The target was the thiamine biosynthesis protein ThiS from Corynebacterium.

Target sequence: MDIYINDIPTAIESPQLTDIISNHCNGIRRGIAVAINQRVIPRSQWDTTTVTAGDHLDILTAVQGG

Starting antibody Fv, with VH and VL each numbered sequentially: VH: QVQLQESGPGLVKPSETLSLTCTVSGGSIDDILDLVGWIRQPPGKGLEWIGSIYDDGSTDYNPSLKSRVTISVDTSKNQFSLKMNSMTAADTAVYYCARLDLIMSVSLRDITGIYVEYWGQGTLVTVSS VL: QSALTQPPSVSGAPGQRVAISCTGSSANIGAGSSVHWYQQLPRTAPKLLIYGNSFRASGVPDRFSGSQSGTSASLVITGLQPEDEADYFCQSVDSSTGAWVFGTGTKVTVL

Predicted structure:
């Protein structure tokens, strides 16, 4: 199915948010924040959140120092 | 649901080192996806952030405590720890371990904060001669 | 500024509305850092109430709401209940250093 991650059309194999984050974030980060269709998704909800085709995700990573 | 439990000594002598451990249950610490920290509260007083350890293993510490604080993670045991050197009576407090989370502004597309998602139950540490 | 300023106490009768202010500075709330709120019931650990200025944590009733404007934030409790008697702390972050700043705390008393 296809979704949008940071405005980029992206084909995904799993609708599970945790899988999408893991595949998008290839490497070690200081931290990650997520929104789906402009709704912030707190970390405690990641493992119970699934996406639907055409959803718009914002996935932001914290950089060192900041 | 994730739960956090502090363990360690309740009494520490002046000048000695505090060592606390936080055990995570109902979930796991993941090197990539977990953000944790420590906060303390002197009896009858407000909250003070001690430090945070991030998904990449880097740390931020309260500048007033930085010279004597170390936070570390042991993912194989679902634990993280606090070590604080040179304890004084002013360090008497309830110590909380915490699971942290980041928040964004969707309109700004920027991370705008960090907060405590889940608090541990707290453990009182008394520094007394 | 090493702390966000809150009134030491507020009170109200059951069913009333109370508001708790949280005053920061241009270095934290005024720089766009989000404000979070914690409830601490007597002799218990704090619990997340509001995050990101206005989002309620899971299980928090609708009668709790948060807002932010300028260098300040506000927590409003409507329909005040006896179980709301607690200490309330706001929290933000210094935008330049990343250091956390907590509010001074407000005791809510239900009359």
């Amino acid at each position: 199915m296809d979704i949008y991650i940071n405005d980029i059309p992206t084909a995904i194999e799993s609708p599970q948010l945790t899988d999408i984050i893991s595949n998008h974030c290839n490497g070690i980060r200081r931290g990650i924040a997520v929104a789906i269709n402009q709704r912030v998704i707190p970390r405690s909800q990641w493992d119970t959140t699934t996406v639907t085709a055409g959803d718009h995700l914002d996935i932001l990573t914290a950089v060192q120092g900041g | 649901q994730v739960q956090l439990q502090e363990s360690g000594p309740g009494l520490v002598k002046p000048s000695e080192t505090l060592s606390l451990t936080c055990t995570v249950s109902g979930g796991s610490i993941d090197d990539i996806l977990d953000l944790v920290g420590w906060i303390r509260q002197p009896p009858g007083k407000g909250l003070e952030w001690i430090g945070s350890i991030y998904d990449d293993g880097s740390t931020d510490y309260n500048p007033s405590l930085k010279s004597r604080v170390t936070i570390s993670v042991d993912t194989s045991k679902n634990q993280f720890s606090l070590k604080m050197n040179s304890m004084t009576a002013a360090d008497t407090a309830v110590y909380y371990c915490a699971r942290l989370d980041l928040i964004m502004s969707v309109s700004l597309r920027d991370i705008t904060g960090i907060y405590v998602e889940y608090w541990g139950q707290g453990t009182l540490v008394t520094v007394s001669s | 500024q090493s702390a966000l300023t809150q009134p030491p106490s507020v009170s109200g009768a059951p069913g009333q509305r109370v508001a708790i202010s949280c005053t920061g500075s241009s270095a934290n709330i005024g720089a766009g850092s989000s404000v979070h709120w914690y409830q601490q019931l007597p002799r218990t650990a704090p619990k997340l109430l509001i995050y990101g200025n206005s989002f309620r944590a899971s299980g928090v009733p609708d009668r709790f709401s948060g807002s932010q404007s300028g260098t300040s934030a506000s927590l409003v409790i409507t329909g005040l209940q006896p179980e709301d008697e607690a200490d309330y702390f706001c929290q933000s972050v210094d935008s330049s250093t990343g250091a956390w700043v907590f509010g001074t705390g407000t005791k809510v008393t239900v009359l």

All structures were modelled, and the binding outcomes drawn from them are predictions rather than measurements.

## VH D55E and L100R

In the starting design, which served as the first baseline, VH D55 in CDR-H2 packed against target R30, and VH L100 in CDR-H3 grazed target R43. Together, D55E and L100R were predicted to weaken binding greatly, and the baseline was kept. VH E55 made no stable contact, and VH R100 only brushed target G66. VL Y51 gained a backbone hydrogen bond at target V40, but VH D56 lost its hold on target I28 and R29, suggesting that one or both longer side chains had unsettled CDR-H2.

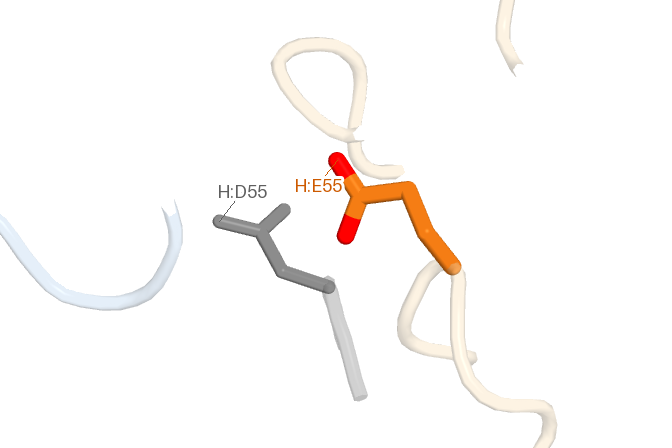
VH D55E, with the old binder laid onto the new pose; old side chains are gray, new ones orange and target residues blue, though none is close enough to draw here. The close-ups each come from a single predicted structure, whose polar contacts are dashed; the text counts only contacts that most of the models share.

## VH M104K and D110E

Within CDR-H3, VH M104 lay across the target's strand residues A33, V34, A35, D58 and L60, while VH D110 scarcely reached L60. The combination of M104K and D110E was predicted to impair binding severely and was dropped. No reliable pose emerged. Placing a charged lysine on a mostly nonpolar patch was a plausible cause, although D110E could have contributed.

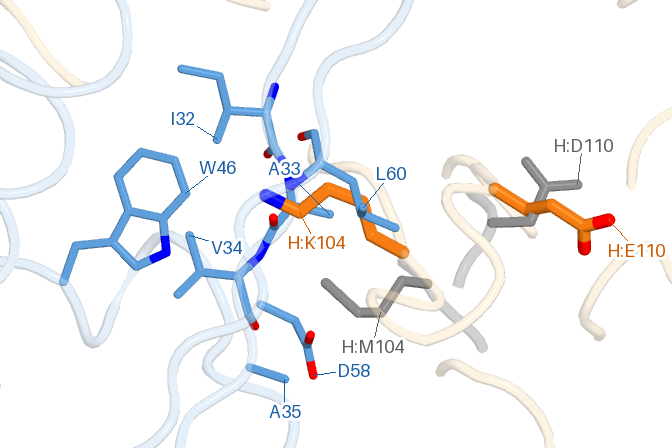
VH M104K and D110E laid onto the earlier pose, with target I32 to A35, W46, D58 and L60.

## VH D34E and D56S

VH D34 in CDR-H1 formed a salt bridge with target R43. VH D56 packed along target I28 to R30 and shared a main-chain hydrogen bond with R29. With D34E and D56S, predicted binding weakened sharply, so neither was retained. VH E34 bridged both target R29 and R43, but VH S56 barely met R30, and VH S58 and D60 lost their hydrogen bond and salt bridge to that arginine. The added charge pairing apparently could not offset the looser grip of CDR-H2.

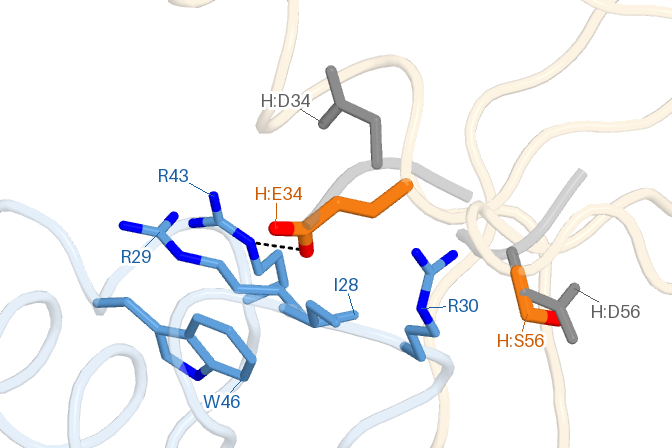
VH D34E and D56S, with target I28, R29, R30, R43 and W46.

## VH D101N

VH D101 in CDR-H3 rested against target R43 and hydrogen-bonded to its backbone. D101N was predicted to weaken binding drastically and was set aside. The variant could not be placed on the target with confidence. Since asparagine preserves the size of aspartate, the negative charge probably mattered, perhaps by easing the repulsion between target R43 and nearby VH R99.

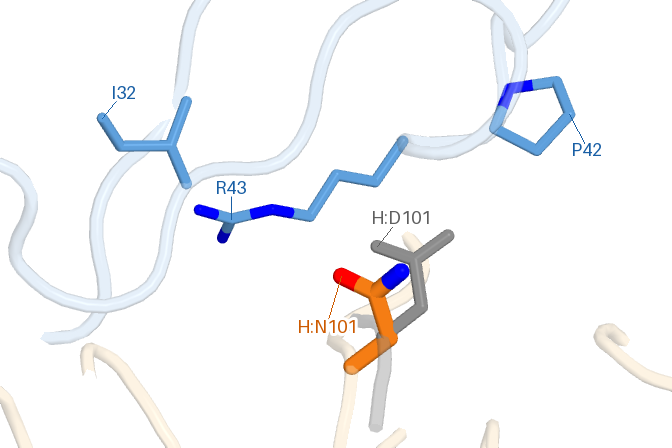
VH D101N, with target I32, P42 and R43.

## VH Y54L and L102A

VH Y54 in CDR-H2 packed on target R30 and hydrogen-bonded to it, and VH L102 in CDR-H3 covered target G31 and I32. Introducing Y54L and L102A was predicted to impair binding heavily, leaving the baseline unchanged. VH L54 had no lasting contact, and VH A102 only skimmed target G31 to A33. The pose shifted: VH D31 paired with target R43, while VH D56 left I28 and R29. Lost packing at either mutated site could have been responsible.

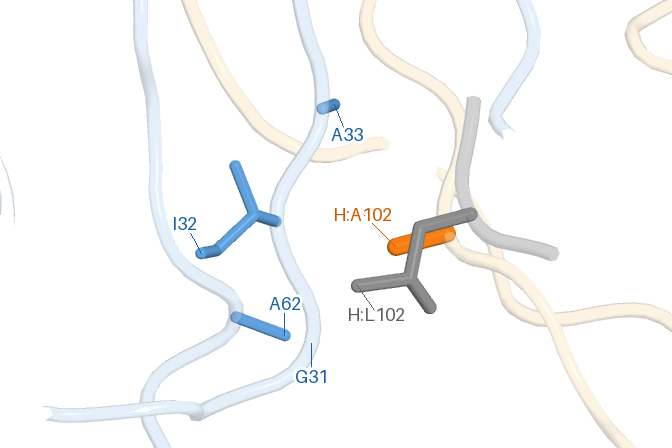
VH L102A, with target G31, I32, A33 and A62.

## VH D34F and L35Y

This variant placed aromatic residues in CDR-H1, replacing VH D34, the salt-bridge partner of target R43, and VH L35, which touched R43 only lightly. A much weaker interaction was predicted, and the pair was discarded. VH Y35 packed on target G31 and hydrogen-bonded to the I32 backbone, and VH L33 reached target I32 and W46. However, VH F34 hardly contacted R43, and VH Y118 left target S44. The lost charge pairing or the added bulk may have outweighed the gains.

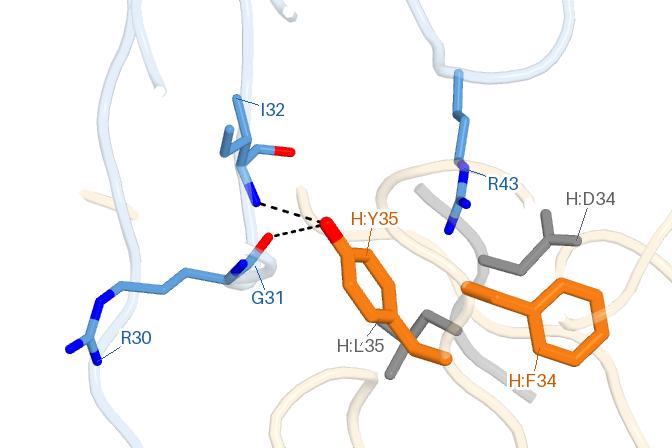
VH L35Y and D34F, with target R30, G31, I32 and R43.

## VH L35W

Here VH L35, with its marginal contact to target R43, was replaced alone. L35W was predicted to weaken binding greatly and was not kept. The tryptophan hydrogen-bonded to the backbone of target R30 and packed on G31, so the contacts did not explain the decline. A large ring may have strained the antibody's own packing.

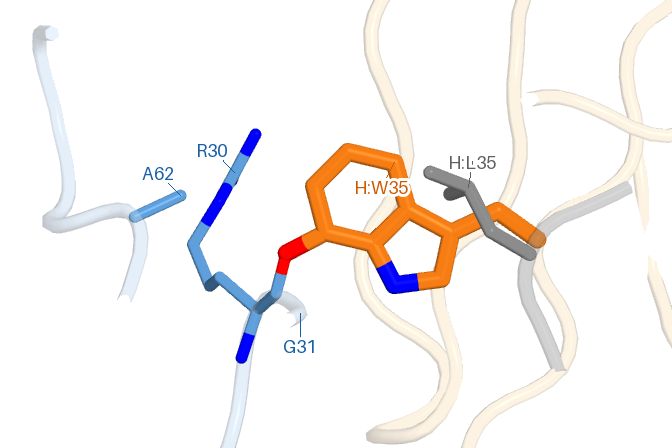
VH L35W, with target R30, G31 and A62.

## VH Y54S and E117I

VH Y54 held target R30, while VH E117 in CDR-H3 packed against target R43 and S44 and hydrogen-bonded to both the side chain and backbone of S44. Y54S with E117I was predicted to impair binding severely, and the baseline stood. The model gave no dependable pose. Serine lacks the ring and isoleucine has no hydrogen-bonding side chain, so separate anchors were probably removed at once.

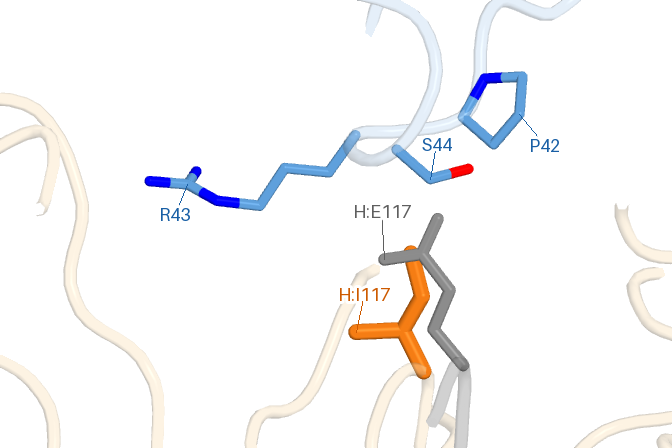
VH E117I, with target P42, R43 and S44.

## VH D101Y

Tyrosine next replaced VH D101, the partner of the target R43 backbone. Binding was predicted to weaken substantially, and the aspartate stayed. VH Y101 still packed on R43 but lacked the hydrogen bond. VH D55 picked up target R29, whereas VH E117 and Y118 lost their packing on target S44. Taken with D101N, this suggested a need for a compact, negatively charged side chain.

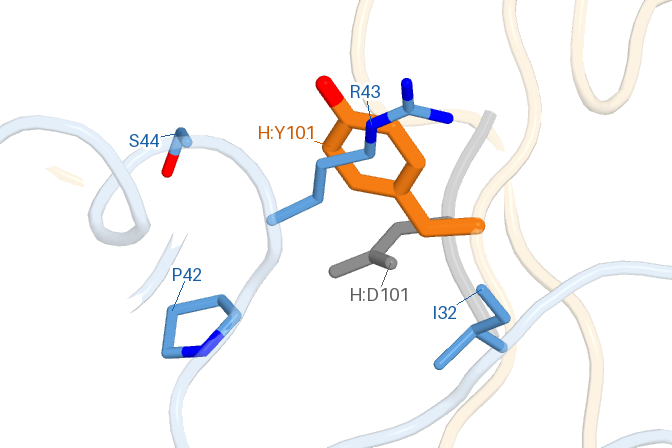
VH D101Y, with target I32, P42, R43 and S44.

## VH Y54E

Y54E exchanged the VH tyrosine that packed on and hydrogen-bonded to target R30 for an acidic residue. It was predicted to weaken binding and was not adopted. Despite its complementary charge, VH E54 barely reached R30. In a shifted pose, VH D55 and D31 formed salt bridges with target R30 and R43, respectively, but VH D56 released I28 and R29. The ring seemed to position the loop in a way that charge alone could not.

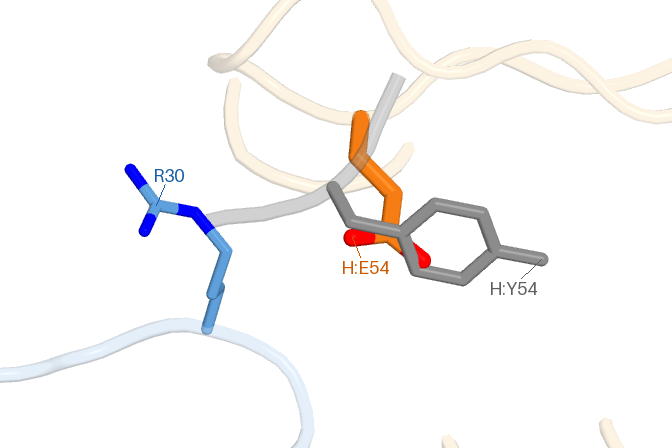
VH Y54E, with target R30.

## VH D55S

VH D55, which packed against target R30, was changed to serine. This mutation was predicted to strengthen binding, and the variant became the baseline. VH S55 formed a main-chain hydrogen bond with R30, and VH L33 gained packing on target W46, although VH D56 lost target I28. A neutral residue in this acidic loop may have allowed its backbone to settle against the target.

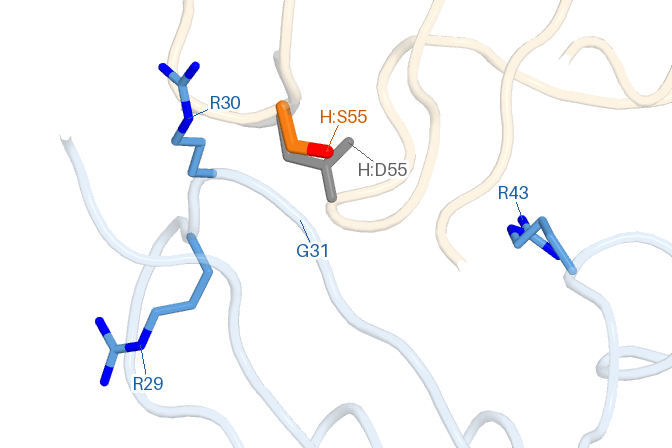
VH D55S, with target R29, R30, G31 and R43.

## VH L35H and S55D

In the new baseline, VH L35 brushed target R30 and G31, and VH S55 bonded to the R30 backbone. L35H, combined with the reversion S55D, was predicted to impair binding markedly and was rejected. Neither new residue kept a stable contact. VH L33 left target W46, VH D56 left R29, and VH D31 paired with R29 while approaching the like-charged target D47. Restoring aspartate probably undid the earlier gain, and histidine may have added to the loss.

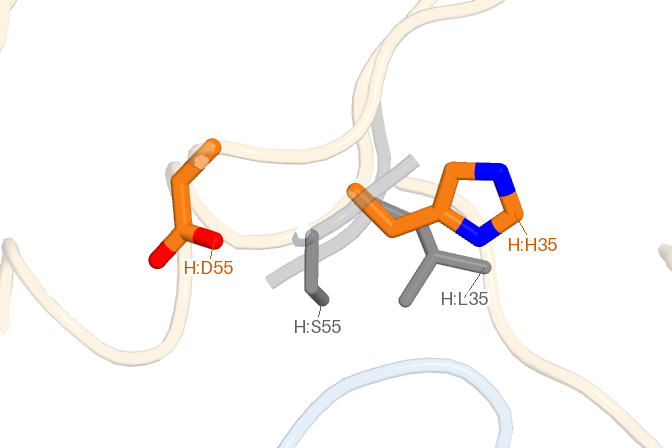
VH S55D and L35H, with the old binder laid onto the new pose and no target residue near enough to draw.

## VH E117T and VL Y51M

VH E117 hydrogen-bonded to target S44, and the framework residue VL Y51 packed on target P42. Weaker binding was predicted for E117T with Y51M, so the baseline remained. VL M51 preserved the P42 contact, but VH T117 made no steady contact and VH Y118 lost S44. Threonine was likely too short to substitute for glutamate, though its effect was not isolated.

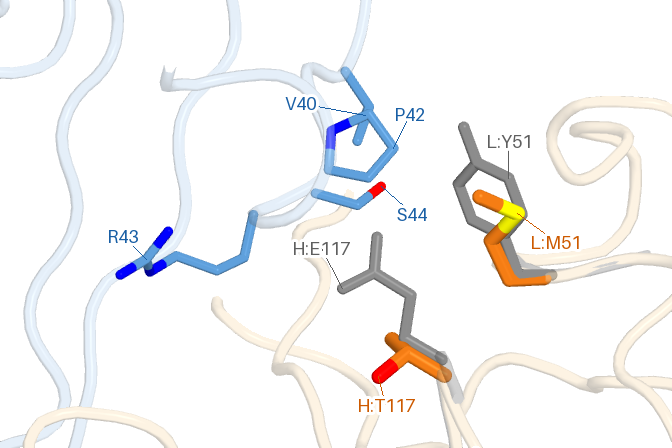
VH E117T and VL Y51M, with target V40, P42, R43 and S44.

## VH Y54T

VH Y54, still packed on target R30, was mutated to threonine. The change was predicted to weaken binding greatly and went no further. VH T54 only grazed target R29 and G31, and the main-chain hydrogen bonds from VH S55 and D56 to target R30 and R29 disappeared. As with the other replacements here, losing the ring appeared to deprive the loop of support.

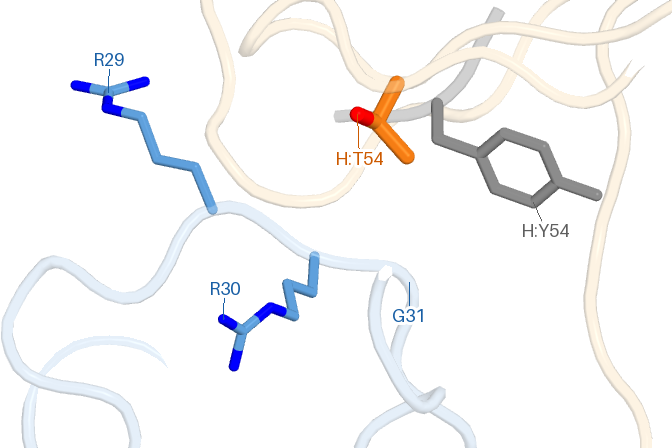
VH Y54T, with target R29, R30 and G31.

## VH D110N and Y115L

In CDR-H3, VH D110 and Y115 made only glancing contacts with target L60 and P42, respectively. D110N with Y115L was predicted to impair binding strongly, and both were discarded. VH N110 still grazed L60, while VH L115 lost contact. VL Y51 engaged target V40 and VH D56 gained a salt bridge to R30, but CDR-H2 lost its main-chain hydrogen bonds and VH L33 left target W46. These distant effects suggested that one or both original residues helped shape the binding loops.

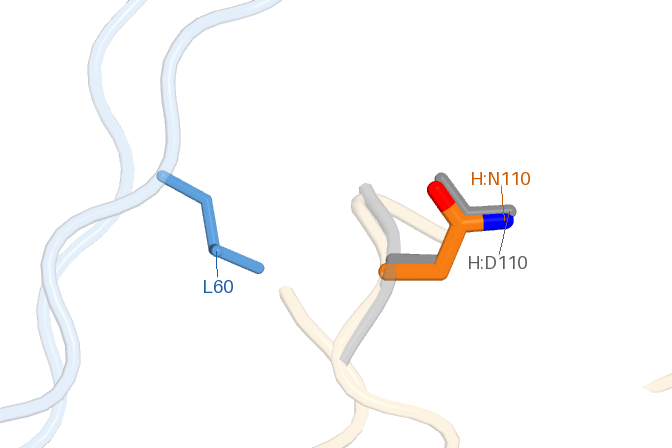
VH D110N, with target L60.

## VH L33Q and S55N

VH L33 in CDR-H1 packed on target R43 and W46, and VH S55 bonded to the target R30 backbone. L33Q and S55N together were predicted to improve binding and were carried forward as the baseline. VH N55 kept that bond. VH Q33 extended its packing to target G31 and I32 and hydrogen-bonded to the I32 backbone, while its own backbone bonded to R43. VH I32 reached target T18, although VH D34 lost its salt bridge to R43. Glutamine's ability to pack and hydrogen-bond offered a plausible explanation, but neither mutation was tested alone.

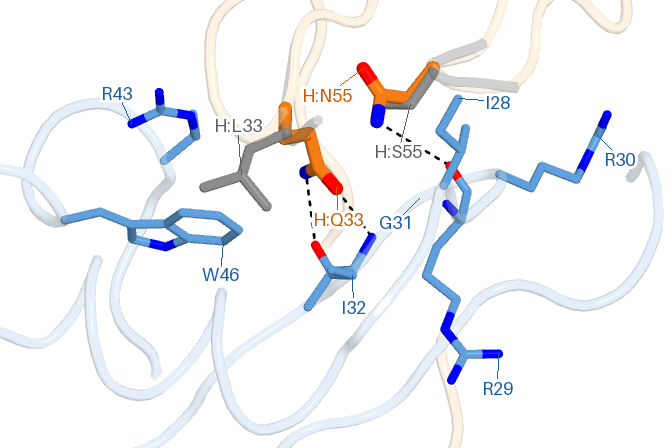
VH L33Q and S55N, with target I28 to I32, R43 and W46.

## VH L102F and VL G98A

VH L102 packed on target G31 and I32, whereas VL G98 in CDR-L3 had no persistent target contact. L102F with G98A was predicted to leave binding essentially unchanged, and the baseline was retained. VH F102 kept G31 and traded I32 for target A62, while VL A98 stayed clear of the target. The ring apparently redistributed the packing without adding to it.

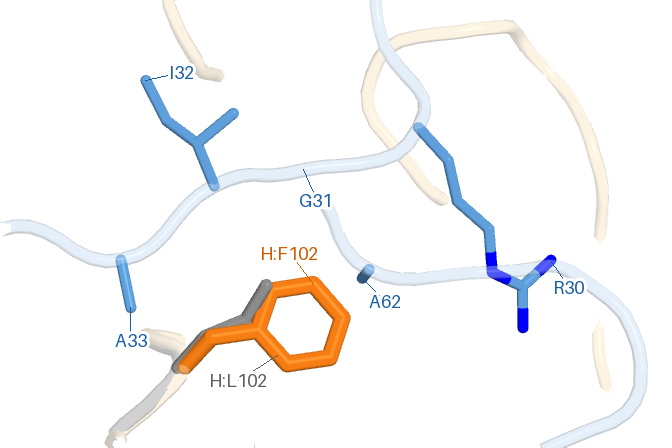
VH L102F, with target R30 to A33 and A62.

## What the predictions favored

The best design carried VH L33Q and D55N, the latter reached by way of serine. It had a confidently modelled interface and was predicted to bind more strongly than the starting design.

Final sequence: VH: QVQLQESGPGLVKPSETLSLTCTVSGGSIDDIQDLVGWIRQPPGKGLEWIGSIYNDGSTDYNPSLKSRVTISVDTSKNQFSLKMNSMTAADTAVYYCARLDLIMSVSLRDITGIYVEYWGQGTLVTVSS VL: QSALTQPPSVSGAPGQRVAISCTGSSANIGAGSSVHWYQQLPRTAPKLLIYGNSFRASGVPDRFSGSQSGTSASLVITGLQPEDEADYFCQSVDSSTGAWVFGTGTKVTVL

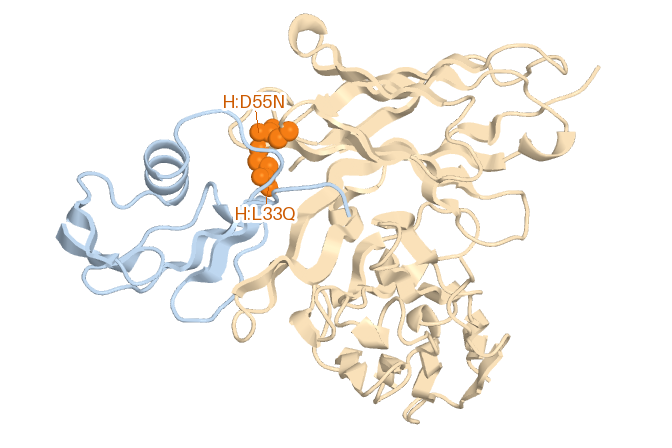
The final complex, with the target pale blue, the binder pale orange and side chains that differ from the start as orange spheres.

At the target's R29–R30 loop, the predictions favored tyrosine at VH 54 and a small, neutral, polar residue at VH 55, alongside the retained D56, S58 and D60. Around target R43 and S44, they favored aspartate at VH 101 and, less directly, glutamate at VH 117. In the best design, VH D31 supplied the salt bridge to R43, VH Q33 bonded to the target I32 backbone, and VH I32 packed on target T18, I21 and W46.

The target's strand face was covered by nonpolar VH M104 and I111, with VH R109 pairing with target D7 and D58, although these positions were never varied alone. Leucine or phenylalanine at VH 102 appeared acceptable beside target G31. The predictions argued against removing the VH 54 ring or the VH 101 charge, and against tryptophan at VH 35. Paired mutations also cautioned against other rings at VH 35, lysine at VH 104 and changes at VH 110 and 115. New salt bridges did not rescue variants that loosened the hold of CDR-H2 on target R29 and R30.